# Mutating a nanobody against a ketopantoate reductase family protein

The target is a ketopantoate reductase family protein from Bacillota, possibly a single domain of it: MRILIYGAGVIGSLYAVLLKEAGYDTTIYARGHRLEALQNQGLLYKKNNIIKKVDIKVIDYLQDNDIYDFIFSLSL

The starting binder is a nanobody, numbered sequentially along its chain: QVQLQESGGGLVQAGGSLRLSCVASGRSIDYDFMVWFRQAPGKERKFVAAIWSYRPQYAESVKGRFTISRDNAKNTVHLQMNSLKPEDTAVYYCHSLNFLTLSGYWGKGTQVTVSS

Co-folded model of the target and the binder:
């Protein structure tokens, strides 16, 4: 099952961590400085005062032939 | 612990309809990501339909024929299956994912058999 998180703000990043850790094939859409941070550092989050890293697929462009089973639209 | 129980499977002729139910017990599924999968004999489990909050999405093969819905007051998710085809024959599994606990739970499945 392929999941897209459309938006890499606080909520989108949280959902991406949770879905990736649950074993779903998760991709996050990001732009600008957030895209660069994700590409260079990965997805960082804090759990019990420890910074953890999740390796996640990051895209900055949606292609017409790239089909996802579920899209979380979180671009607020 | 969450327990999921599917029901509503059975034998139906092609073109017929069935309504599956997945009843959760142990805790509320109000904020769970709820998914239906199916597994044909000798094949991997495949995505059928999912619902987050009240936003559904479907596998291309079932779009326009199947409708997923949730009734949070009854702690239940439904799958309305219309215009059934022999290719829809499978065991249908309900899965819940809770975003607070990262806990996922599977139902035991319900058999759907569509005869030509």
């Amino acid at each position: 099952m392929r999941i897209l998180i459309y938006g890499a703000g606080v909520i989108g990043s949280l959902y991406a961590v949770l879905l990736k850790e649950a074993g779903y094939d998760t991709t996050i859409y990001a732009r600008g400085h957030r895209l660069e941070a994700l590409q260079n550092q990965g997805l960082l989050y804090k759990k019990n005062n420890i910074i953890k890293k999740v390796d996640i697929k990051v895209i900055d462009y949606l292609q017409d032939n790239d089909i996802y089973d579920f899209i979380f639209s979180l671009s607020l | 612990q969450v327990q999921l129980q599917e029901s509503g499977g059975g034998l139906v002729q092609a073109g017929g309809s069935l309504r599956l139910s997945c009843v959760a017990s142990g805790r509320s599924i109000d904020y769970d990501f709820m998914v239906w999968f199916r597994q044909a004999p000798g094949k991997e489990r495949k995505f059928v339909a999912a619902i987050w909050s009240y936003r559904p999405q479907y596998a291309e093969s079932v779009k326009g024929r199947f409708t997923i819905s949730r009734d949070n007051a009854k702690n239940t998710v439904h799958l309305q299956m219309n215009s059934l085809k022999p290719e829809d024959t499978a065991v249908y599994y309900c899965h819940s994912l809770n975003f607070l606990t990262l806990s996922g739970y599977w139902g035991k499945g319900t058999q759907v058999t569509v005869s030509s």

All structures and outcomes here are computational predictions, with no experimental check.

## Design 1: F33L/W52F

Variant F33L/W52F has lower predicted affinity than the parent sequence, which is the best design so far. Binder F33, in CDR1, lies against target M1, I3, L19, Y24, F70 and F72, while W52, in CDR2, meets target Y15, F70 and F72. Both replacements are smaller and may cover this hydrophobic surface less well, but the variant has no reliable pose to inspect.

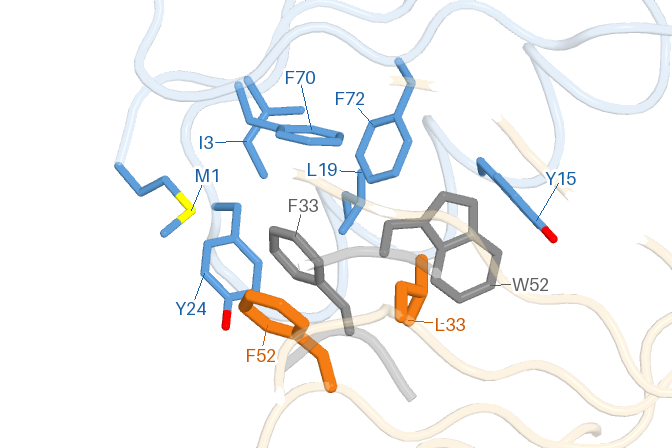
F33L/W52F near target Y24, F70 and F72, with old side chains in gray, new ones in orange and target residues in blue. The close-ups each come from a single predicted structure, whose polar contacts are dashed; a bond that most other predictions lack is treated as absent in the text.

## Design 2: F33M/W52F

Incorporating F33M/W52F is predicted to reduce affinity. Methionine offers a flexible hydrophobic chain in place of the ring at binder position 33, yet the binder's placement is again uncertain. The shared W52F is a suspect, although neither design isolates it.

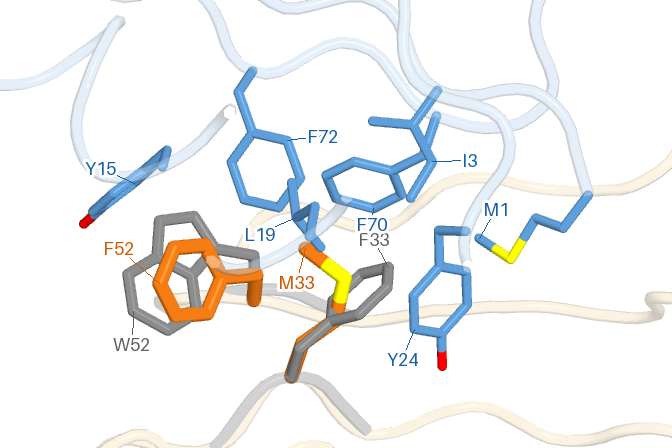
F33M/W52F laid onto the parent's pose, near target Y15, F70 and F72.

## Design 3: F33M/L102N

With F33M/L102N, the modelled complex seems more loosely bound. Binder L102, in CDR3, rests on target L18, and a polar asparagine is a poor chemical partner for leucine. Without a dependable pose, its effect cannot be separated from that of F33M.

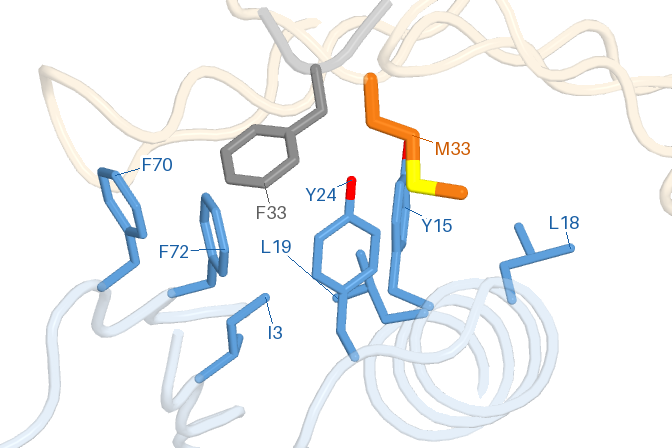
F33M near target I3, L19, Y24, F70 and F72.

## Design 4: W52F/Q57V

Predicted binding with W52F/Q57V worsens. Binder Q57, in CDR2, touches target F70 and hydrogen bonds to the backbone of target I71. A valine side chain cannot make that bond, and W52F shrinks a neighbouring aromatic contact. Either could matter, and the new pose is unresolved.

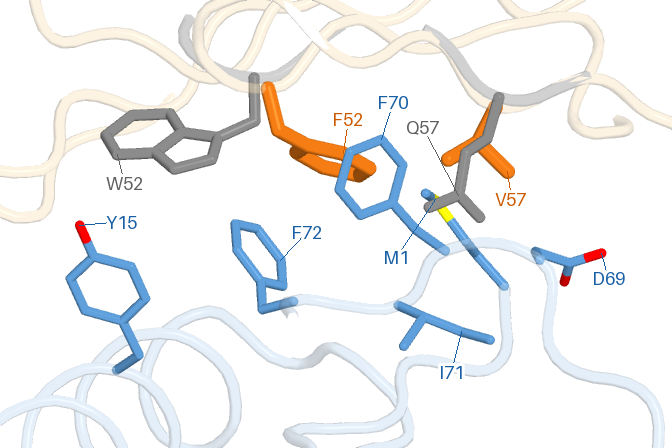
W52F/Q57V laid onto the parent's pose, near target F70, I71 and F72.

## Design 5: F99L

Variant F99L has decreased predicted affinity. Binder F99, in CDR3, sits among target Y15, L18, L19 and F72, and with leucine no trustworthy pose emerges. Since this is a single mutation, it suggests that hydrophobicity alone is insufficient here and that the ring's size or flatness matters.

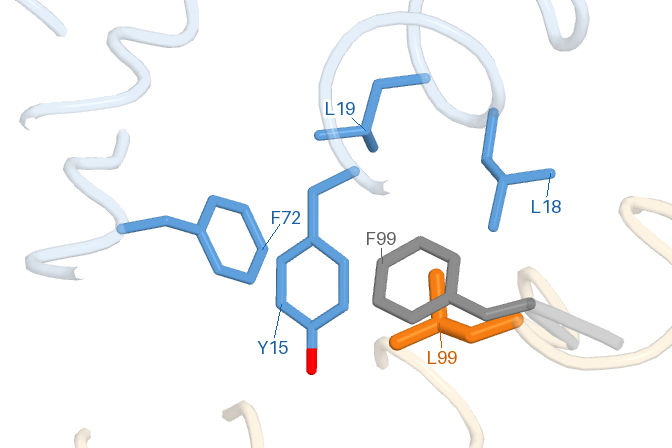
F99L laid onto the parent's pose, among target Y15, L18, L19 and F72.

## Design 6: F33Q/Q57Y

Incorporating F33Q/Q57Y is expected to weaken binding. It introduces a polar amide where binder F33 covers hydrophobic target residues, and a bulky ring where binder Q57 bonds to the target backbone. Both are plausible costs, though the structure is too uncertain to confirm either.

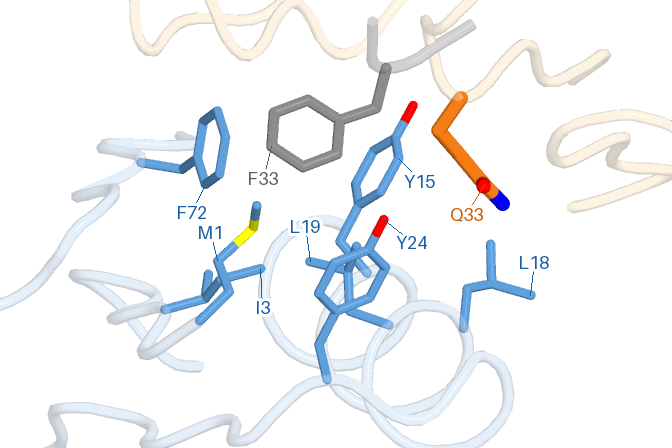
F33Q near target M1, I3, L19, Y24 and F72.

## Design 7: S53D/Q57V

With S53D/Q57V, the predicted complex seems less tightly bound. Binder S53, in CDR2, has no stable target contact, so losing the hydrogen bond from Q57 is the more direct explanation. The added charge could also contribute, and no clear pose settles the question.

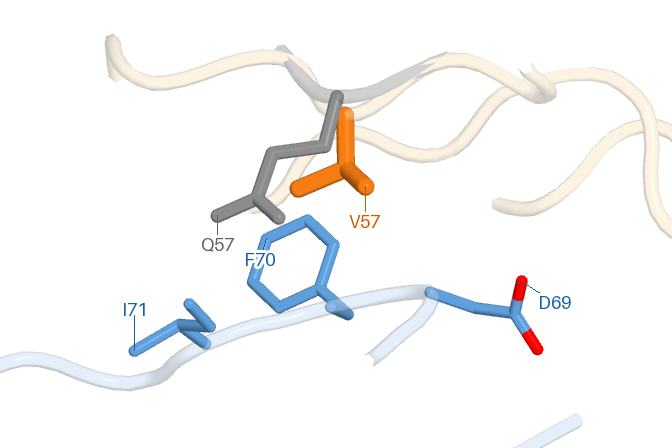
Q57V laid onto the parent's pose, beside target D69, F70 and I71.

## Design 8: F33M/G104H

Predicted binding with F33M/G104H improves. Binder M33 keeps only target F70 from the broad patch that phenylalanine covered. In CDR3, H104 reaches target L18 and A22, where glycine made no lasting contact.

The interface also shifts. Binder F37, in the framework, gains target Y24, and binder Q57 moves its hydrogen bond from the backbone of target I71 to that of D69. Binder F47 loses target D69, and binder W52 loses target Y15. F33M fared poorly with other partners, so the added histidine contact may be important, but only the pair can be credited. Both mutations enter the parent sequence.

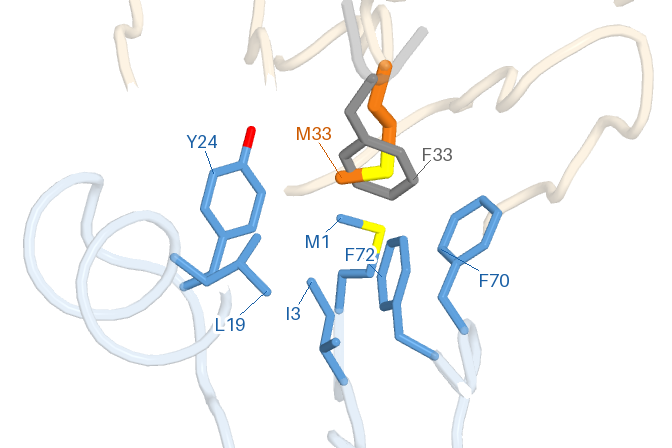
F33M near target M1, I3, L19, Y24, F70 and F72.

## Design 9: L97V/N98S

Variant L97V/N98S has higher predicted affinity than the new parent. These CDR3 positions keep their partners: V97 meets target L18 and Y24, and S98 only grazes target L18. Elsewhere, binder M33 gains target I3 and Y24, and binder A50 gains target M1, while binder H104 loses target L18. The smaller side chains may let the surfaces settle together differently. Both mutations are carried forward.

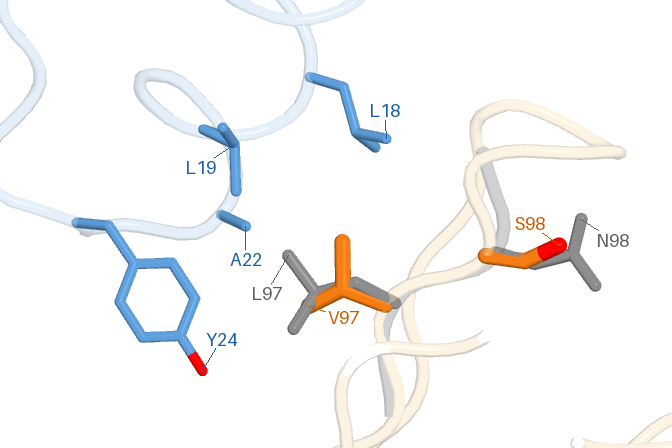
L97V/N98S near target L18, L19, A22 and Y24.

## Design 10: Q57S

Incorporating Q57S is predicted to boost affinity. Like glutamine, binder S57 lies against target D69 and F70, but its hydrogen bond now goes to the D69 side chain instead of the backbone. A hydroxyl is a good donor for a carboxylate, which may explain the gain. Q57S joins the parent sequence.

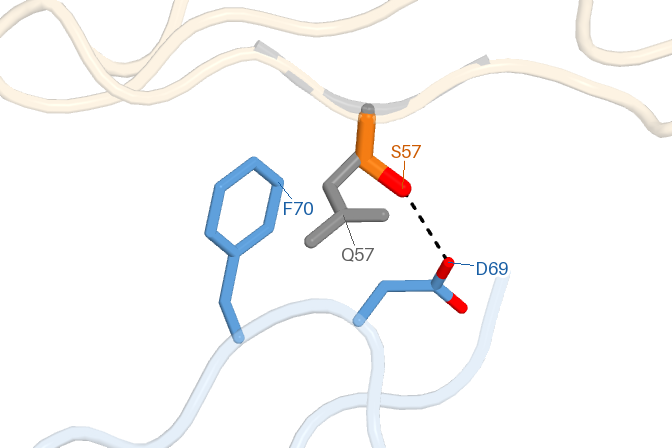
Q57S beside target D69 and F70.

## Design 11: V35Y/W52E

With V35Y/W52E, the modelled complex seems far more loosely bound, and its pose is unreliable. Binder V35 touches target Y24, where a tyrosine may be too large to fit. Binder W52 covers target F70 and F72, so glutamate would exchange aromatic packing for a charge against nonpolar rings.

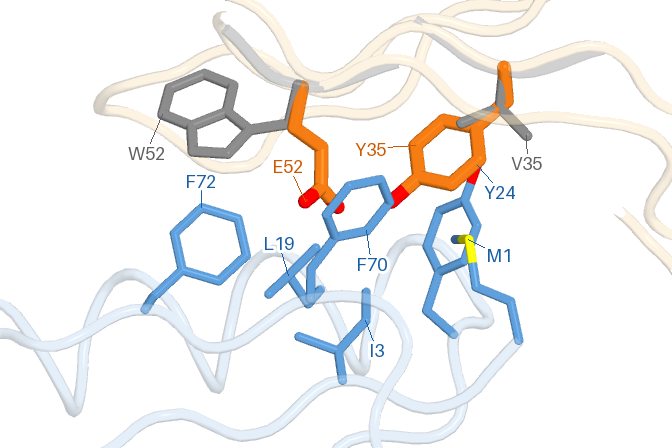
V35Y/W52E laid onto the parent's pose, near target Y24, F70 and F72.

## Design 12: V35L/H95F

Predicted binding with V35L/H95F worsens sharply. Binder V35 and H95 both contact target Y24, and the histidine, in CDR3, also hydrogen bonds to it. Phenylalanine cannot supply that bond, and leucine adds bulk nearby. No convincing pose remains to show which matters more.

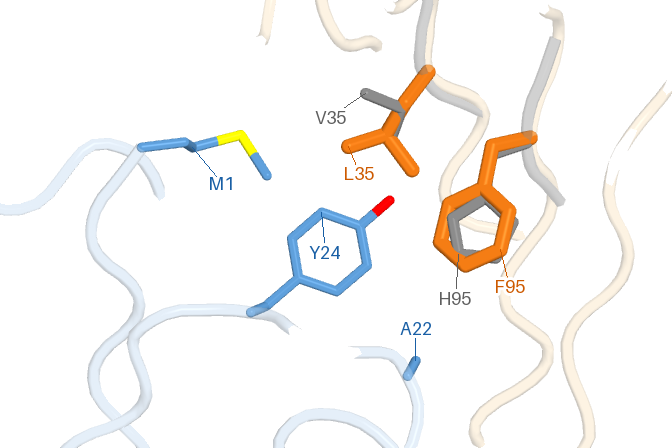
V35L/H95F laid onto the parent's pose, near target M1, A22 and Y24.

## Design 13: S57H/F99S

Variant S57H/F99S has much lower predicted affinity and no well-defined placement. It replaces the binder hydroxyl that bonds to target D69 and removes the binder ring lying among target Y15, L18, L19 and F72. Given the result for F99L, the lost ring is a likely contributor.

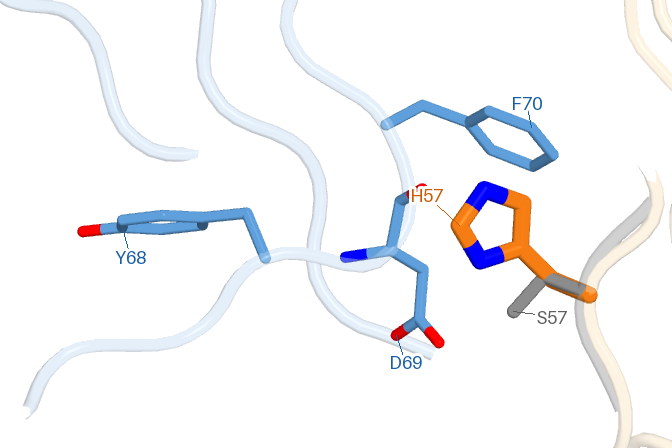
S57H laid onto the parent's pose, near target Y68, D69 and F70.

## Design 14: S57E

Incorporating S57E is expected to reduce affinity. Binder E57 still touches target D69 and F70, but the hydrogen bond is gone and two negative charges now sit close together. Repulsion and the missing donor probably account for the loss.

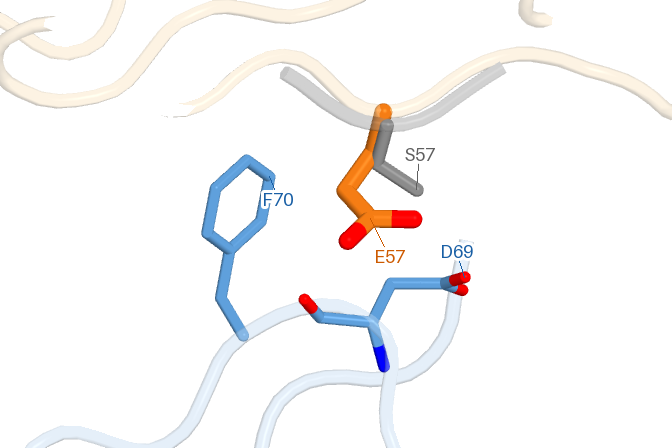
S57E beside target D69 and F70.

## Design 15: S57R

With S57R, the predicted complex seems about as tightly bound. Binder R57 retains the packing against target D69 and F70 and hydrogen bonds to the D69 backbone. The position evidently has room for a long side chain, and bonding to the carboxylate is not essential. Positive charge brings no clear gain, so the parent keeps serine.

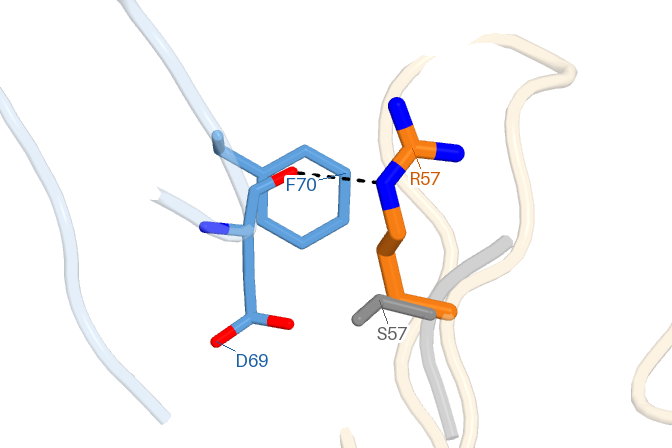
S57R beside target D69 and F70.

## Design 16: D30S/Y54E

Predicted binding with D30S/Y54E holds. Binder positions 30, in CDR1, and 54, in CDR2, make no persistent target contact before or after, which probably explains why they tolerate changes in charge. The parent is unchanged.

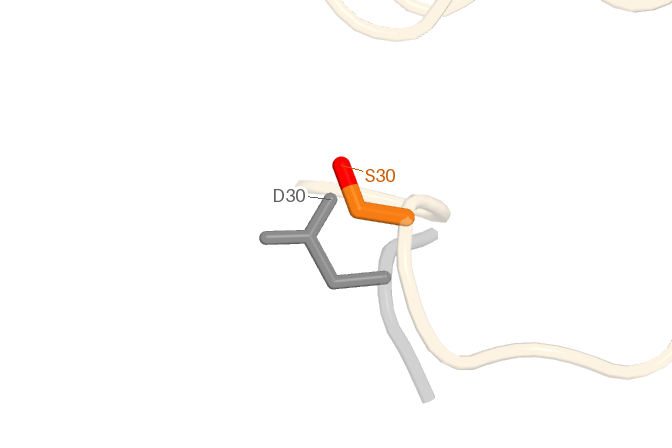
D30S, with no target residue close enough to draw.

## Design 17: R55M/S57T

Variant R55M/S57T roughly matches the parent in predicted affinity. Binder position 55, in CDR2, only brushes target F70 with either residue. Binder T57 preserves serine's packing and its hydrogen bond to target D69, and also reaches target M1. The extra contact brings no evident advantage, and neither mutation is kept.

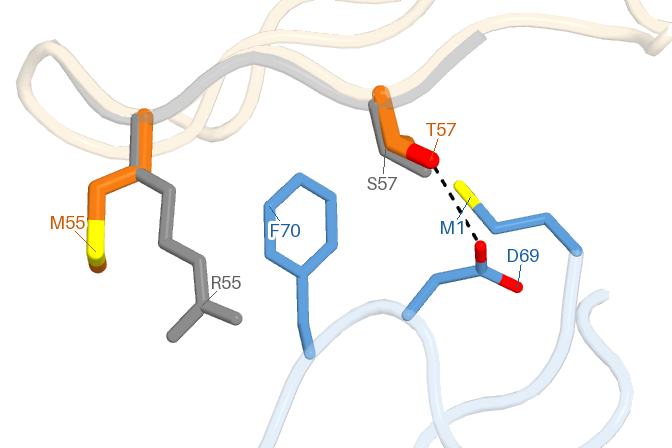
R55M/S57T near target M1, D69 and F70.

## Design 18: F99I

Incorporating F99I is predicted to reduce affinity greatly. Binder I99 contacts target I11, L14 and Y15, having left L18, L19 and F72. The rest of the binder shifts too: M33 and V35 lose target Y24, and M33 loses target M1. New contacts, including binder W52 with target Y15, apparently fail to compensate. The phenylalanine ring may help set the position of the whole nanobody.

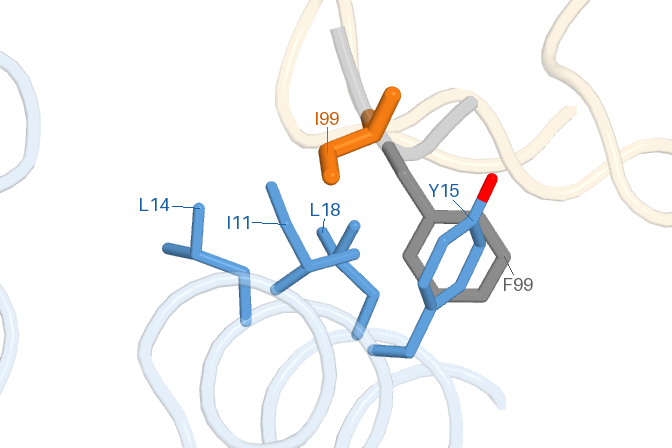
F99I near target I11, L14, Y15 and L18, with the old binder laid onto the new pose.

## Design 19: F99L

With F99L, now made in the current parent, the modelled complex seems far more loosely bound. Binder L99 keeps target Y15 and F72 but loses L18 and L19. Leucine seems unable to span the site as phenylalanine does, in agreement with its earlier result.

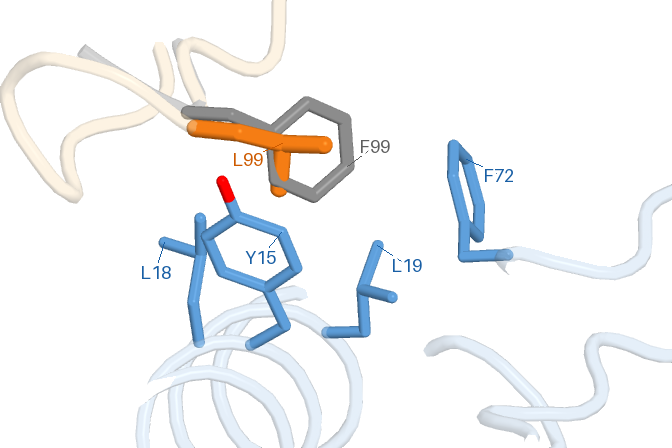
F99L among target Y15, L18, L19 and F72.

## What the target wants from a binder

The best design is design 10, which carries F33M/Q57S/L97V/N98S/G104H. It is predicted to bind far better than the starting nanobody, with a confidently modelled interface.

Its sequence is: QVQLQESGGGLVQAGGSLRLSCVASGRSIDYDMMVWFRQAPGKERKFVAAIWSYRPSYAESVKGRFTISRDNAKNTVHLQMNSLKPEDTAVYYCHSVSFLTLSHYWGKGTQVTVSS

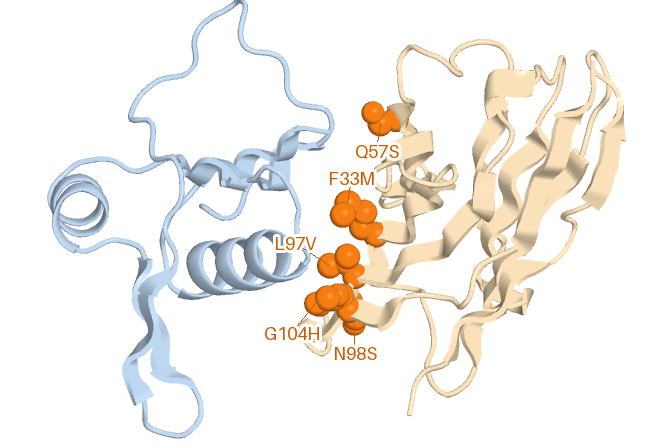
The final complex, with the target in pale blue, the binder in pale orange and side chains that differ from the start as orange spheres.

The predictions favor broad hydrophobic coverage of the target's helical and strand residues, with a few hydrogen bonds. The clearest preference is for phenylalanine at binder position 99, bridging target Y15, L18, L19 and F72. Binder W52 covers target F70 and F72, and M33 spans target M1, I3, Y24 and F70. Binder V35, F37, H95 and V97 surround target Y24, with H95 supplying a hydrogen bond. Binder L102 meets target L14 and Y15, and H104 meets target A22. Apart from position 99, these preferences rest on contacts and paired mutations, so they are less certain.

Beside target D69, the predictions favor a suitable hydrogen bond donor at binder position 57. Serine outperforms glutamine, while arginine, or threonine paired with R55M, does about as well as serine. Binder positions 30, 54 and 55 appear tolerant.

The predictions most clearly disfavor an aliphatic replacement for binder F99 and a negative charge at binder position 57. More tentatively, they argue against replacing binder W52 or H95, enlarging V35, or putting polar side chains at positions 33 and 102.